# Side-chain changes in a minibinder against a DUF306 protein

The target was a DUF306 domain-containing protein from Bacteroidota.

Target sequence: MNRLMLLLLVAVGSLTACTTMKPGSIGNGGLSQLGGTWELNYISGPRIAFNGLYPGKKPFIKFDIADKRFSGNTSCNSFSGQLVADDTTINFTQPFVMTKMACPGEGETIFVEMLKKASTYAITSDSTLNFMMGDIAIMRFHKK

Starting binder sequence: PPPYDFVVTVSDGYDYDIDTYLDGDYVYADVYLRKKGTDEWAYFTAWYDRDNPDEMYLELIRRR

This is the structural model for those sequences.
């Protein structure tokens, strides 16, 4: 009886070690704030005004943090892929799927090219998302 | 109307196969990605509602 109770007390202590792992904290910091839908309002690149690139529908990205997926629209085609991100880094160079509609203008091409250049992200006021290449903000989104 | 086609935005070093089909109001793509020179692969399904093509969904089925 006493030795069986000692064994049970030792077994209870192991549960706390599992709850302190990084995956359990993914919902904290930058990654937990990344979830939701973000509409583009700035993009770096050739000297083309934003409203010239996106005169109608604006590009957007939706992040599903729990399922590690992203989806969105380039202003023309919809897309989705697996999310590769942590609290500070993000990576769109892995393959993702898009629809294949003909698109006027350069908006989609520039959007996809700049996504693939992003290496880190920062969120301010939980309503502004910046993608950066090094120290340079190359894309900015507002939360919808 | 016929379903929209799909593409995969791949970097160098990947191959893919894609099979598209209709099921009710949804357009599906079954996608098999293979990393060249390895035995690494991923199989996933993407789909959109024909009535709301601006949103695409995706589910990873299996990977190695």
């Amino acid at each position: 009886m006493n030795r069986l109770m000692l064994l049970l007390l030792v077994a209870v202590g192991s549960l706390t070690a599992c709850t302190t792992m990084k995956p359990g904290s993914i919902g904290n910091g930058g990654l937990s704030q990344l979830g939701g839908t973000w509409e583009l309002n700035y993009i770096s690149g050739p000297r083309i005004a934003f409203n010239g690139l996106y005169p109608g529908k604006k590009p957007f990205i939706k992040f599903d943090i729990a399922d590690k997926r992203f989806s969105g629209n380039t202003s023309c085609n919809s897309f989705s892929g697996q999310l590769v991100a942590d609290d500070t880094t993000i990576n769109f160079t892995q393959p993702f799927v898009m629809t294949k509609m003909a698109c006027p203008g350069e908006g989609e091409t520039i959007f996809v090219e700049m996504l693939k250049k992003a290496s880190t992200y920062a969120i301010t006021s939980d309503s502004t998302l910046n993608f950066m290449m090094g120290d340079i903000a190359i894309m900015r989104f507002h939360k919808k | 109307p016929p379903p929209y086609d799909f593409v995969v935005t791949v970097s160098d070093g990947y191959d893919y196969d894609i099979d598209t089909y209709l099921d009710g109001d949804y357009v599906y793509a079954d996608v098999y990605l293979r990393k060249k020179g390895t035995d690494e692969w991923a199989y996933f399904t993407a789909w959109y509602d024909r009535d709301n093509p601006d949103e695409m969904y995706l589910e990873l089925i299996r990977r190695r």

All structures and binding effects here were computed, and none was tested at the bench.

## 1. Positions 4 and 9

Versus the starting sequence, Y to D at position 4 plus T to K at position 9 was predicted to bind about equally well. Neither residue at position 4 held a steady contact. On the binder's first strand, K9 lost threonine's side-chain hydrogen bond to the target's F96 backbone, but kept the backbone pairing and the packing against target F96 and M98. That suggested the hydroxyl was dispensable. The starting design remained the parent sequence.

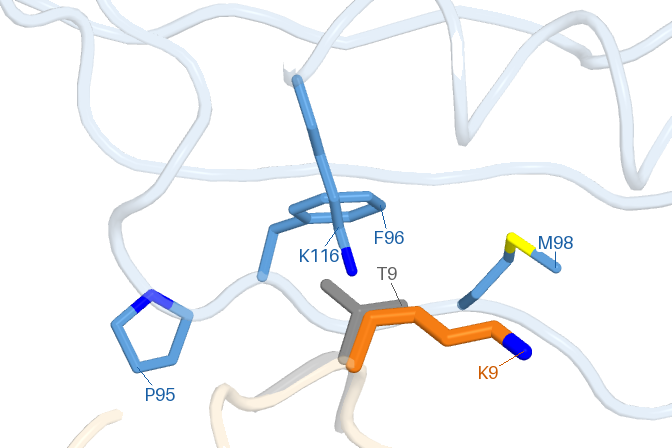
T to K at position 9 near target F96 and M98, with the old side chain gray, the new one orange and target residues blue. Dashes in these pictures mark polar contacts in a single prediction; the text goes by what most predictions agree on, which may be fewer bonds.

## 2. Position 8

Against the parent sequence, V to E at position 8 was predicted to make a poorer binder. V8 had only grazed target P95, F96 and V97, yet the variant could not be placed reliably on the target. A charge beside that nonpolar stretch was probably costly, though the uncertain structure left this a guess. V8 stayed.

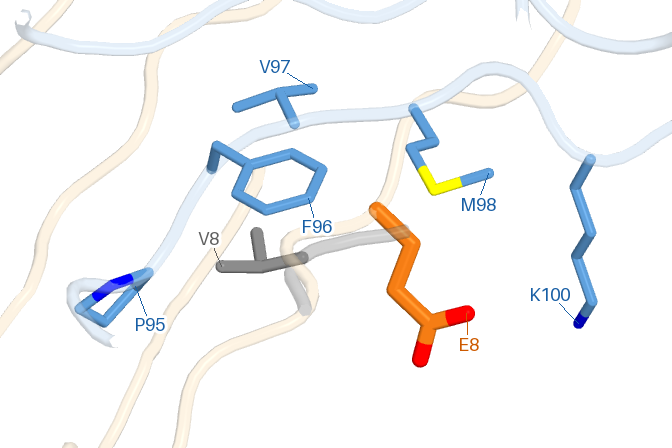
V to E at position 8, overlaid on the parent's pose, near target P95, F96 and V97.

## 3. Position 56

The computed consequence of M to Q at position 56 was weakened binding. This loop methionine had lain between two target segments, S78 to S80 and V97 to T99. With glutamine, no dependable binding arrangement emerged. The two side chains are similar in length, so the polar amide was the likely problem, and M56 was retained.

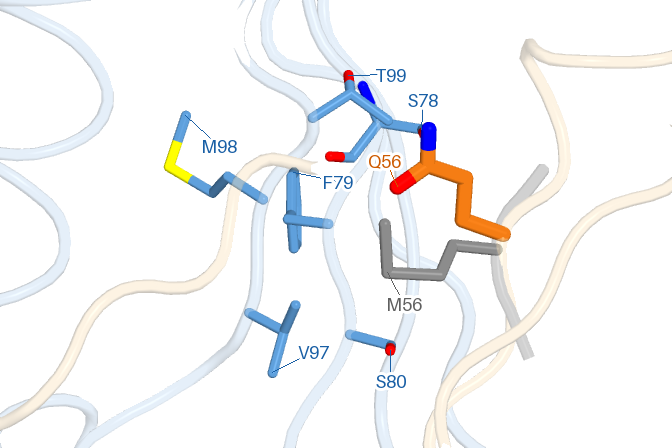
M to Q at position 56, overlaid on the parent's pose, with target S78 to S80 and V97 to T99.

## 4. Position 6

At a quick look, F to M at position 6 seemed to help predicted binding. Both residues rested against target V97, and the gains came farther along the binder: V8 met target P95, T9 hydrogen-bonded to target K116, and S11 bonded to the target's T93 backbone. A flexible side chain may have let the first strand settle more closely than the ring had. This variant became the parent sequence.

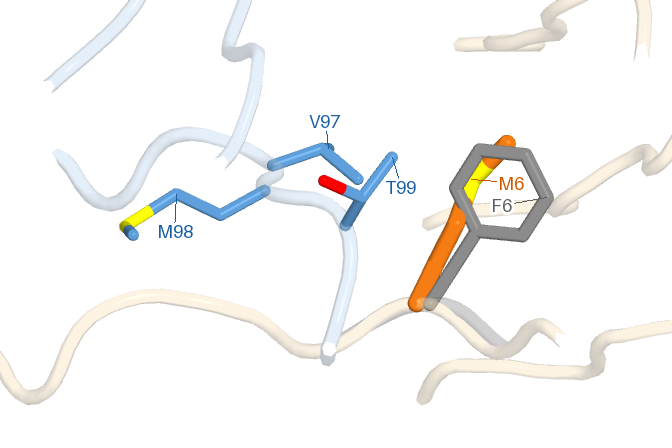
F to M at position 6 beside target V97, M98 and T99.

## 5. Position 57

Compared with the parent sequence, Y to Q at position 57 bound better in the model. The tyrosine, on the fifth strand, had only brushed target S80, whereas glutamine hydrogen-bonded to target R69, a natural donor for its amide oxygen. Binder D54 also gained contacts with target F60, N73 and S78. These gains apparently outweighed the packing lost by binder M56 (with target M98 and T99) and L58 (with target R69). Q57 was carried forward.

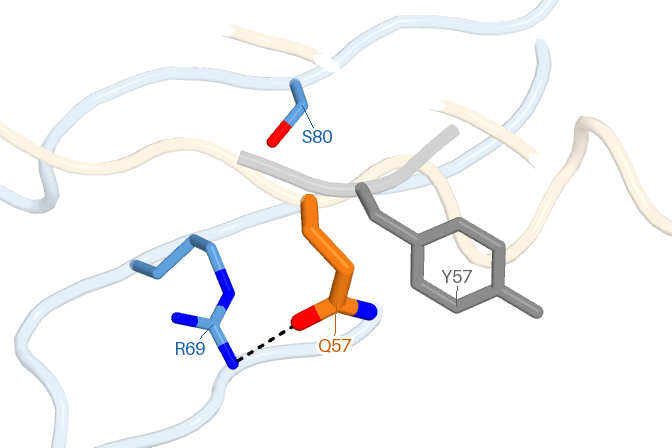
Y to Q at position 57 with target R69 and S80.

## 6. Positions 9 and 14

T to V at position 9 together with Y to I at position 14 was predicted to improve on the parent sequence. V9 kept the backbone pairing with target F96 and gave up threonine's side-chain hydrogen bonds, nestling against target F96, M98 and K116. Valine has threonine's shape without its polarity, which plausibly suited this patch. On the second strand, I14 largely lost touch with target P95, as did V8 on the first. Both changes were kept, though neither could be credited alone.

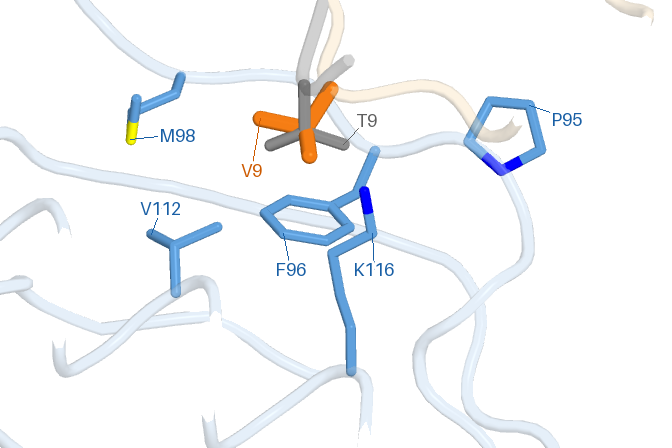
T to V at position 9 among target F96, M98, V112 and K116.

## 7. Position 10

The result of V to D at position 10 was weaker predicted binding. In this loop, valine had leaned on target P95, while aspartate formed a salt bridge with target K116 instead. Surface salt bridges often yield little because both partners must shed water, and this one may not have repaid that cost, even with new packing from binder V8 and V31. The change was dropped.

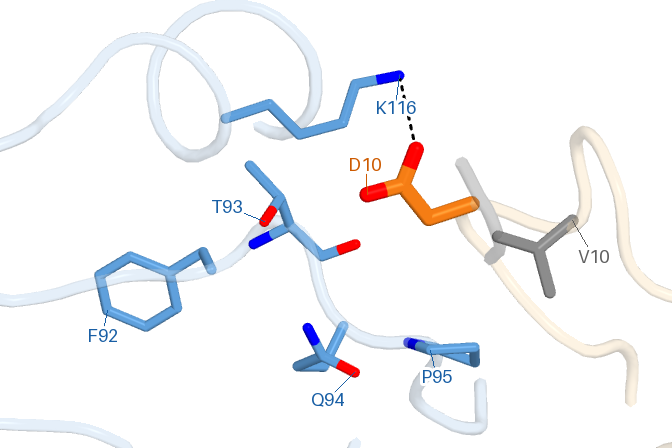
V to D at position 10 near target P95 and K116.

## 8. Position 54

D to T at position 54 appeared to hurt modeled binding badly. The loop aspartate had made a salt bridge with target K57 and side-chain hydrogen bonds to target N73 and S78. Threonine kept only the contact with target F60 and a backbone hydrogen bond to S78, and binder M6 lost its packing too. A neutral hydroxyl evidently could not replace a carboxylate at the center of a polar network, so D54 stayed.

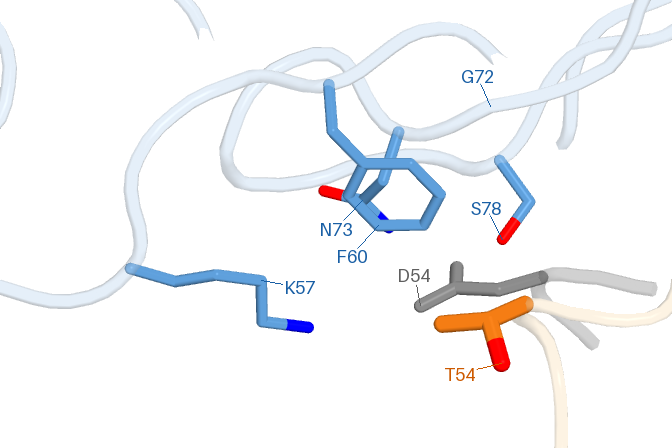
D to T at position 54 with target K57, F60, N73 and S78.

## 9. Position 6

Versus the parent sequence, M to F at position 6 was predicted to bind far worse. Methionine by now reached target V97, M98 and T99, while the restored phenylalanine touched only V97. This agreed with variant 4 and suggested that a rigid aromatic ring fitted poorly against this target strand. M6 was retained.

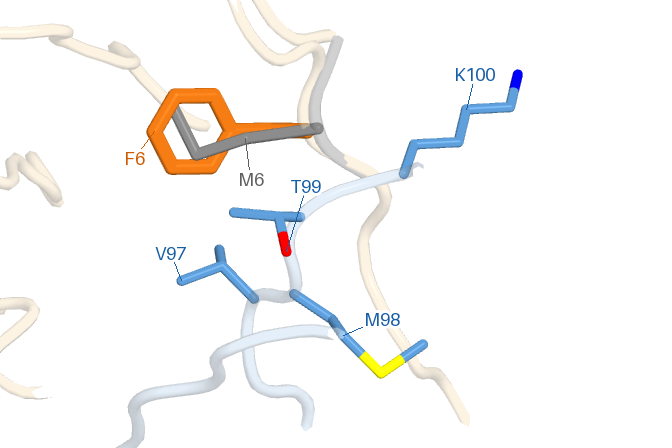
M to F at position 6 alongside target V97 to K100.

## 10. Position 6

M to L at position 6 was expected to leave binding essentially unchanged from the parent sequence. Leucine held on to target V97 and T99 but not M98. The position therefore seemed to favor a nonaromatic, hydrophobic side chain without needing methionine in particular. The parent sequence kept M6.

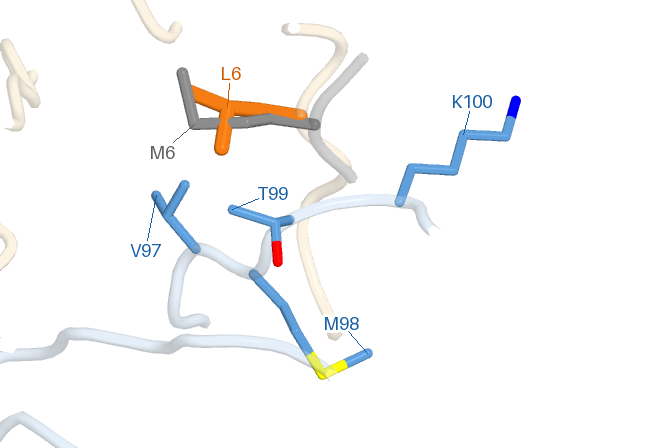
L in place of M at position 6, alongside target V97 to K100.

## 11. Position 56

The modeled consequence of M to F at position 56 was greatly weakened binding. Phenylalanine kept methionine's contacts and added target M98, but binder M6 lost target M98 and T99, and binder D54 no longer lay against target N73. The bulkier ring may have pushed other parts of the interface apart. Taken with variant 3, this suggested a site needing a side chain both nonpolar and slender. M56 stayed.

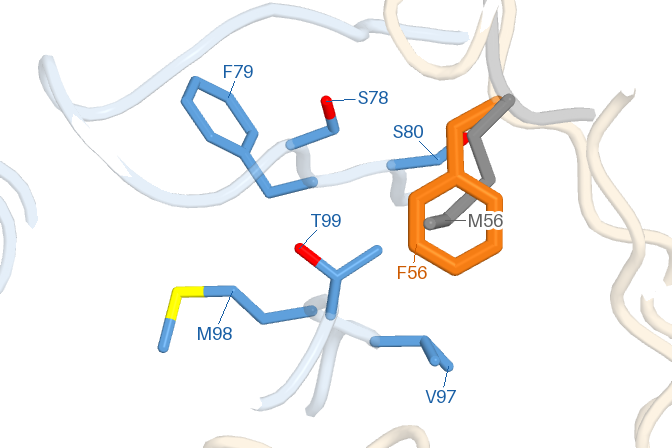
M to F at position 56 with target S78 to S80 and V97 to T99.

## 12. Positions 5 and 8

D to N at position 5 plus V to F at position 8 looked very damaging to predicted binding. In the loop before the first strand, N5 preserved aspartate's backbone pairing and packing with target K100. F8 pressed against target P95, F96 and V97, where valine had made little contact. Although binder M56 gained target M98 and T99, binder M6 lost them, and binder F44 lost target Q82. Crowding by the ring was plausible, but the lost charge could also have mattered. Neither change was kept.

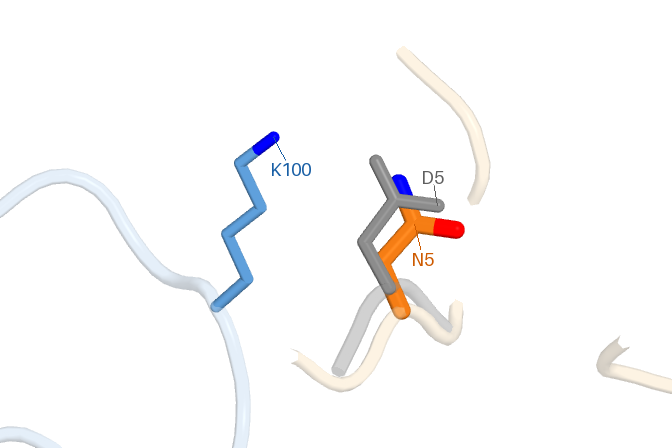
D to N at position 5 beside target K100.

## 13. Positions 10 and 14

Relative to the parent sequence, V to G at position 10 with I to Y at position 14 was computed to bind better. Glycine gave up valine's packing against target P95, while the restored tyrosine covered target Q94 and P95, more than isoleucine had reached. Binder L58 regained target R69, although M6, A46 and M56 of the binder lost some contact. A more flexible loop may have helped the ring settle, but the two effects were not separated. Both changes went forward.

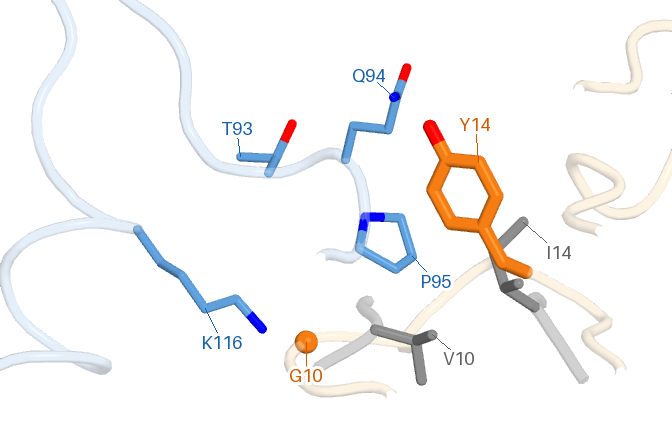
V to G at position 10 and I to Y at position 14, near target T93, Q94, P95 and K116.

## 14. Position 48

Against the parent sequence, Y to N at position 48 gave a poorer binder in the prediction. On the fourth strand, asparagine kept tyrosine's contact with target T99 and added a hydrogen bond to target S78. However, binder D54 lost its own hydrogen bonds to that serine and its packing with target N73. The new amide seemed to compete with an existing network, and Y48 stayed.

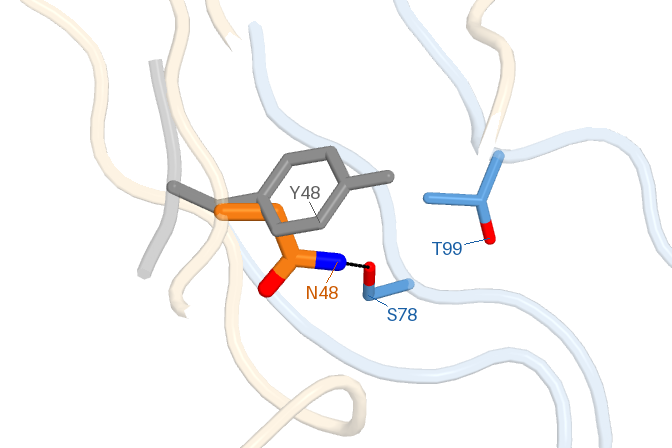
Y to N at position 48 with target S78 and T99.

## 15. Position 18

The predicted effect of I to Y at position 18 was to preserve binding. This second-strand isoleucine had only skimmed target V97, and tyrosine found no lasting partner, as might be expected at the interface's edge. Binder G10, S11 and A46 gained contacts while binder Q57 lost its hydrogen bond to target R69, perhaps an even trade. The change was not adopted.

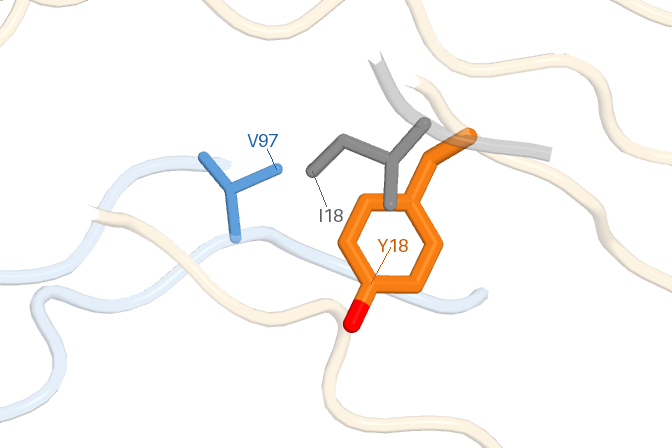
I to Y at position 18 with target V97.

## 16. Position 11

On a quick reading, S to T at position 11 seemed to help modeled binding. The loop serine had hardly reached target P95, whereas threonine sat against it, and binder V31 picked up target V97. The added methyl group probably gave the proline ring more nonpolar surface to rest on. T11 entered the parent sequence.

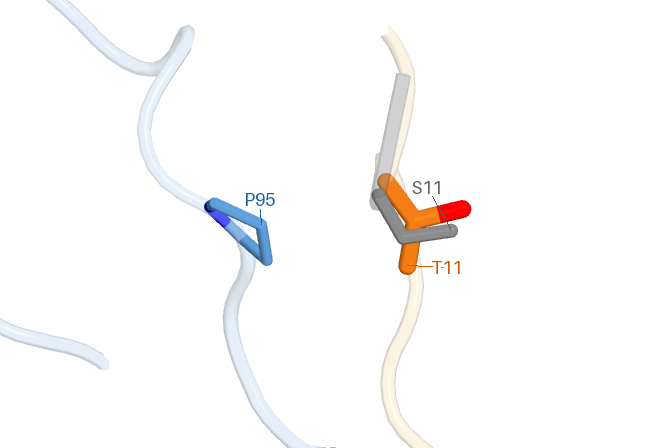
S to T at position 11 next to target P95.

## 17. Positions 48 and 58

Versus the parent sequence, Y to W at position 48 with L to K at position 58 was predicted to bind far worse. Y48 had touched target T99, and L58 on the fifth strand had lain across target R69, S80, G81 and Q82. Neither replacement held a stable contact. Binder M6 gained packing, but binder T11, Y14 and L33 lost contacts around target Q94 and P95, suggesting that the whole binder had shifted. The larger ring, the new charge or both could have been responsible, and both changes were discarded.

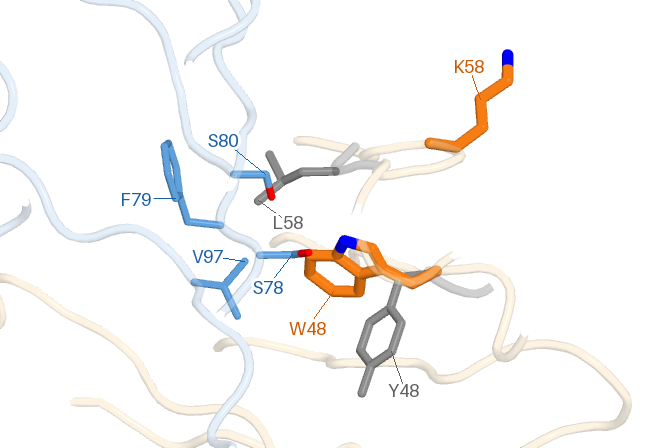
Y to W at position 48 and L to K at position 58, with the parent overlaid on the new pose, near target S78 to S80 and V97.

## The resulting design and what the target favored

Variant 16 was the best overall, with a confidently modeled interface and far better predicted binding than the start.

Final binder sequence: PPPYDMVVVGTDGYDYDIDTYLDGDYVYADVYLRKKGTDEWAYFTAWYDRDNPDEMQLELIRRR

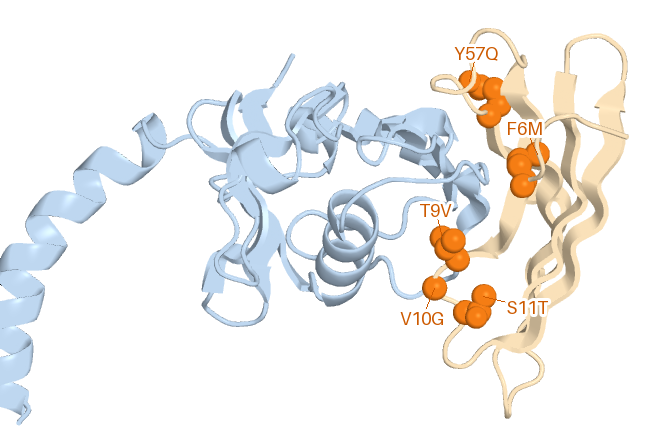
The final complex, with the target pale blue, the binder pale orange and side chains that differ from the start as orange spheres.

The predictions favored a binder that paired its backbone at positions 5, 7 and 9 with target K100, M98 and F96, and surrounded that pairing with nonpolar packing. Binder V7 and V9 supplied it along the strand, V31 met target V97, and T11, Y14 and L33 gathered around target P95, with glycine accepted at position 10. Position 6 did best with methionine or leucine, although it held no steady contact in the final model.

On the other side of the interface, the models favored aspartate at binder position 54 for target K57, N73 and S78, a slender methionine at 56 for target S78 to S80, and glutamine at 57 for target R69. Binder Y48 and L58 were best left in place.

The predictions argued against phenylalanine at binder positions 6 and 56, glutamine at 56, acidic residues at 8 and 10, and disturbing the network around binder D54. A new salt bridge, hydrogen bond or larger ring often failed to make up for the contacts it displaced.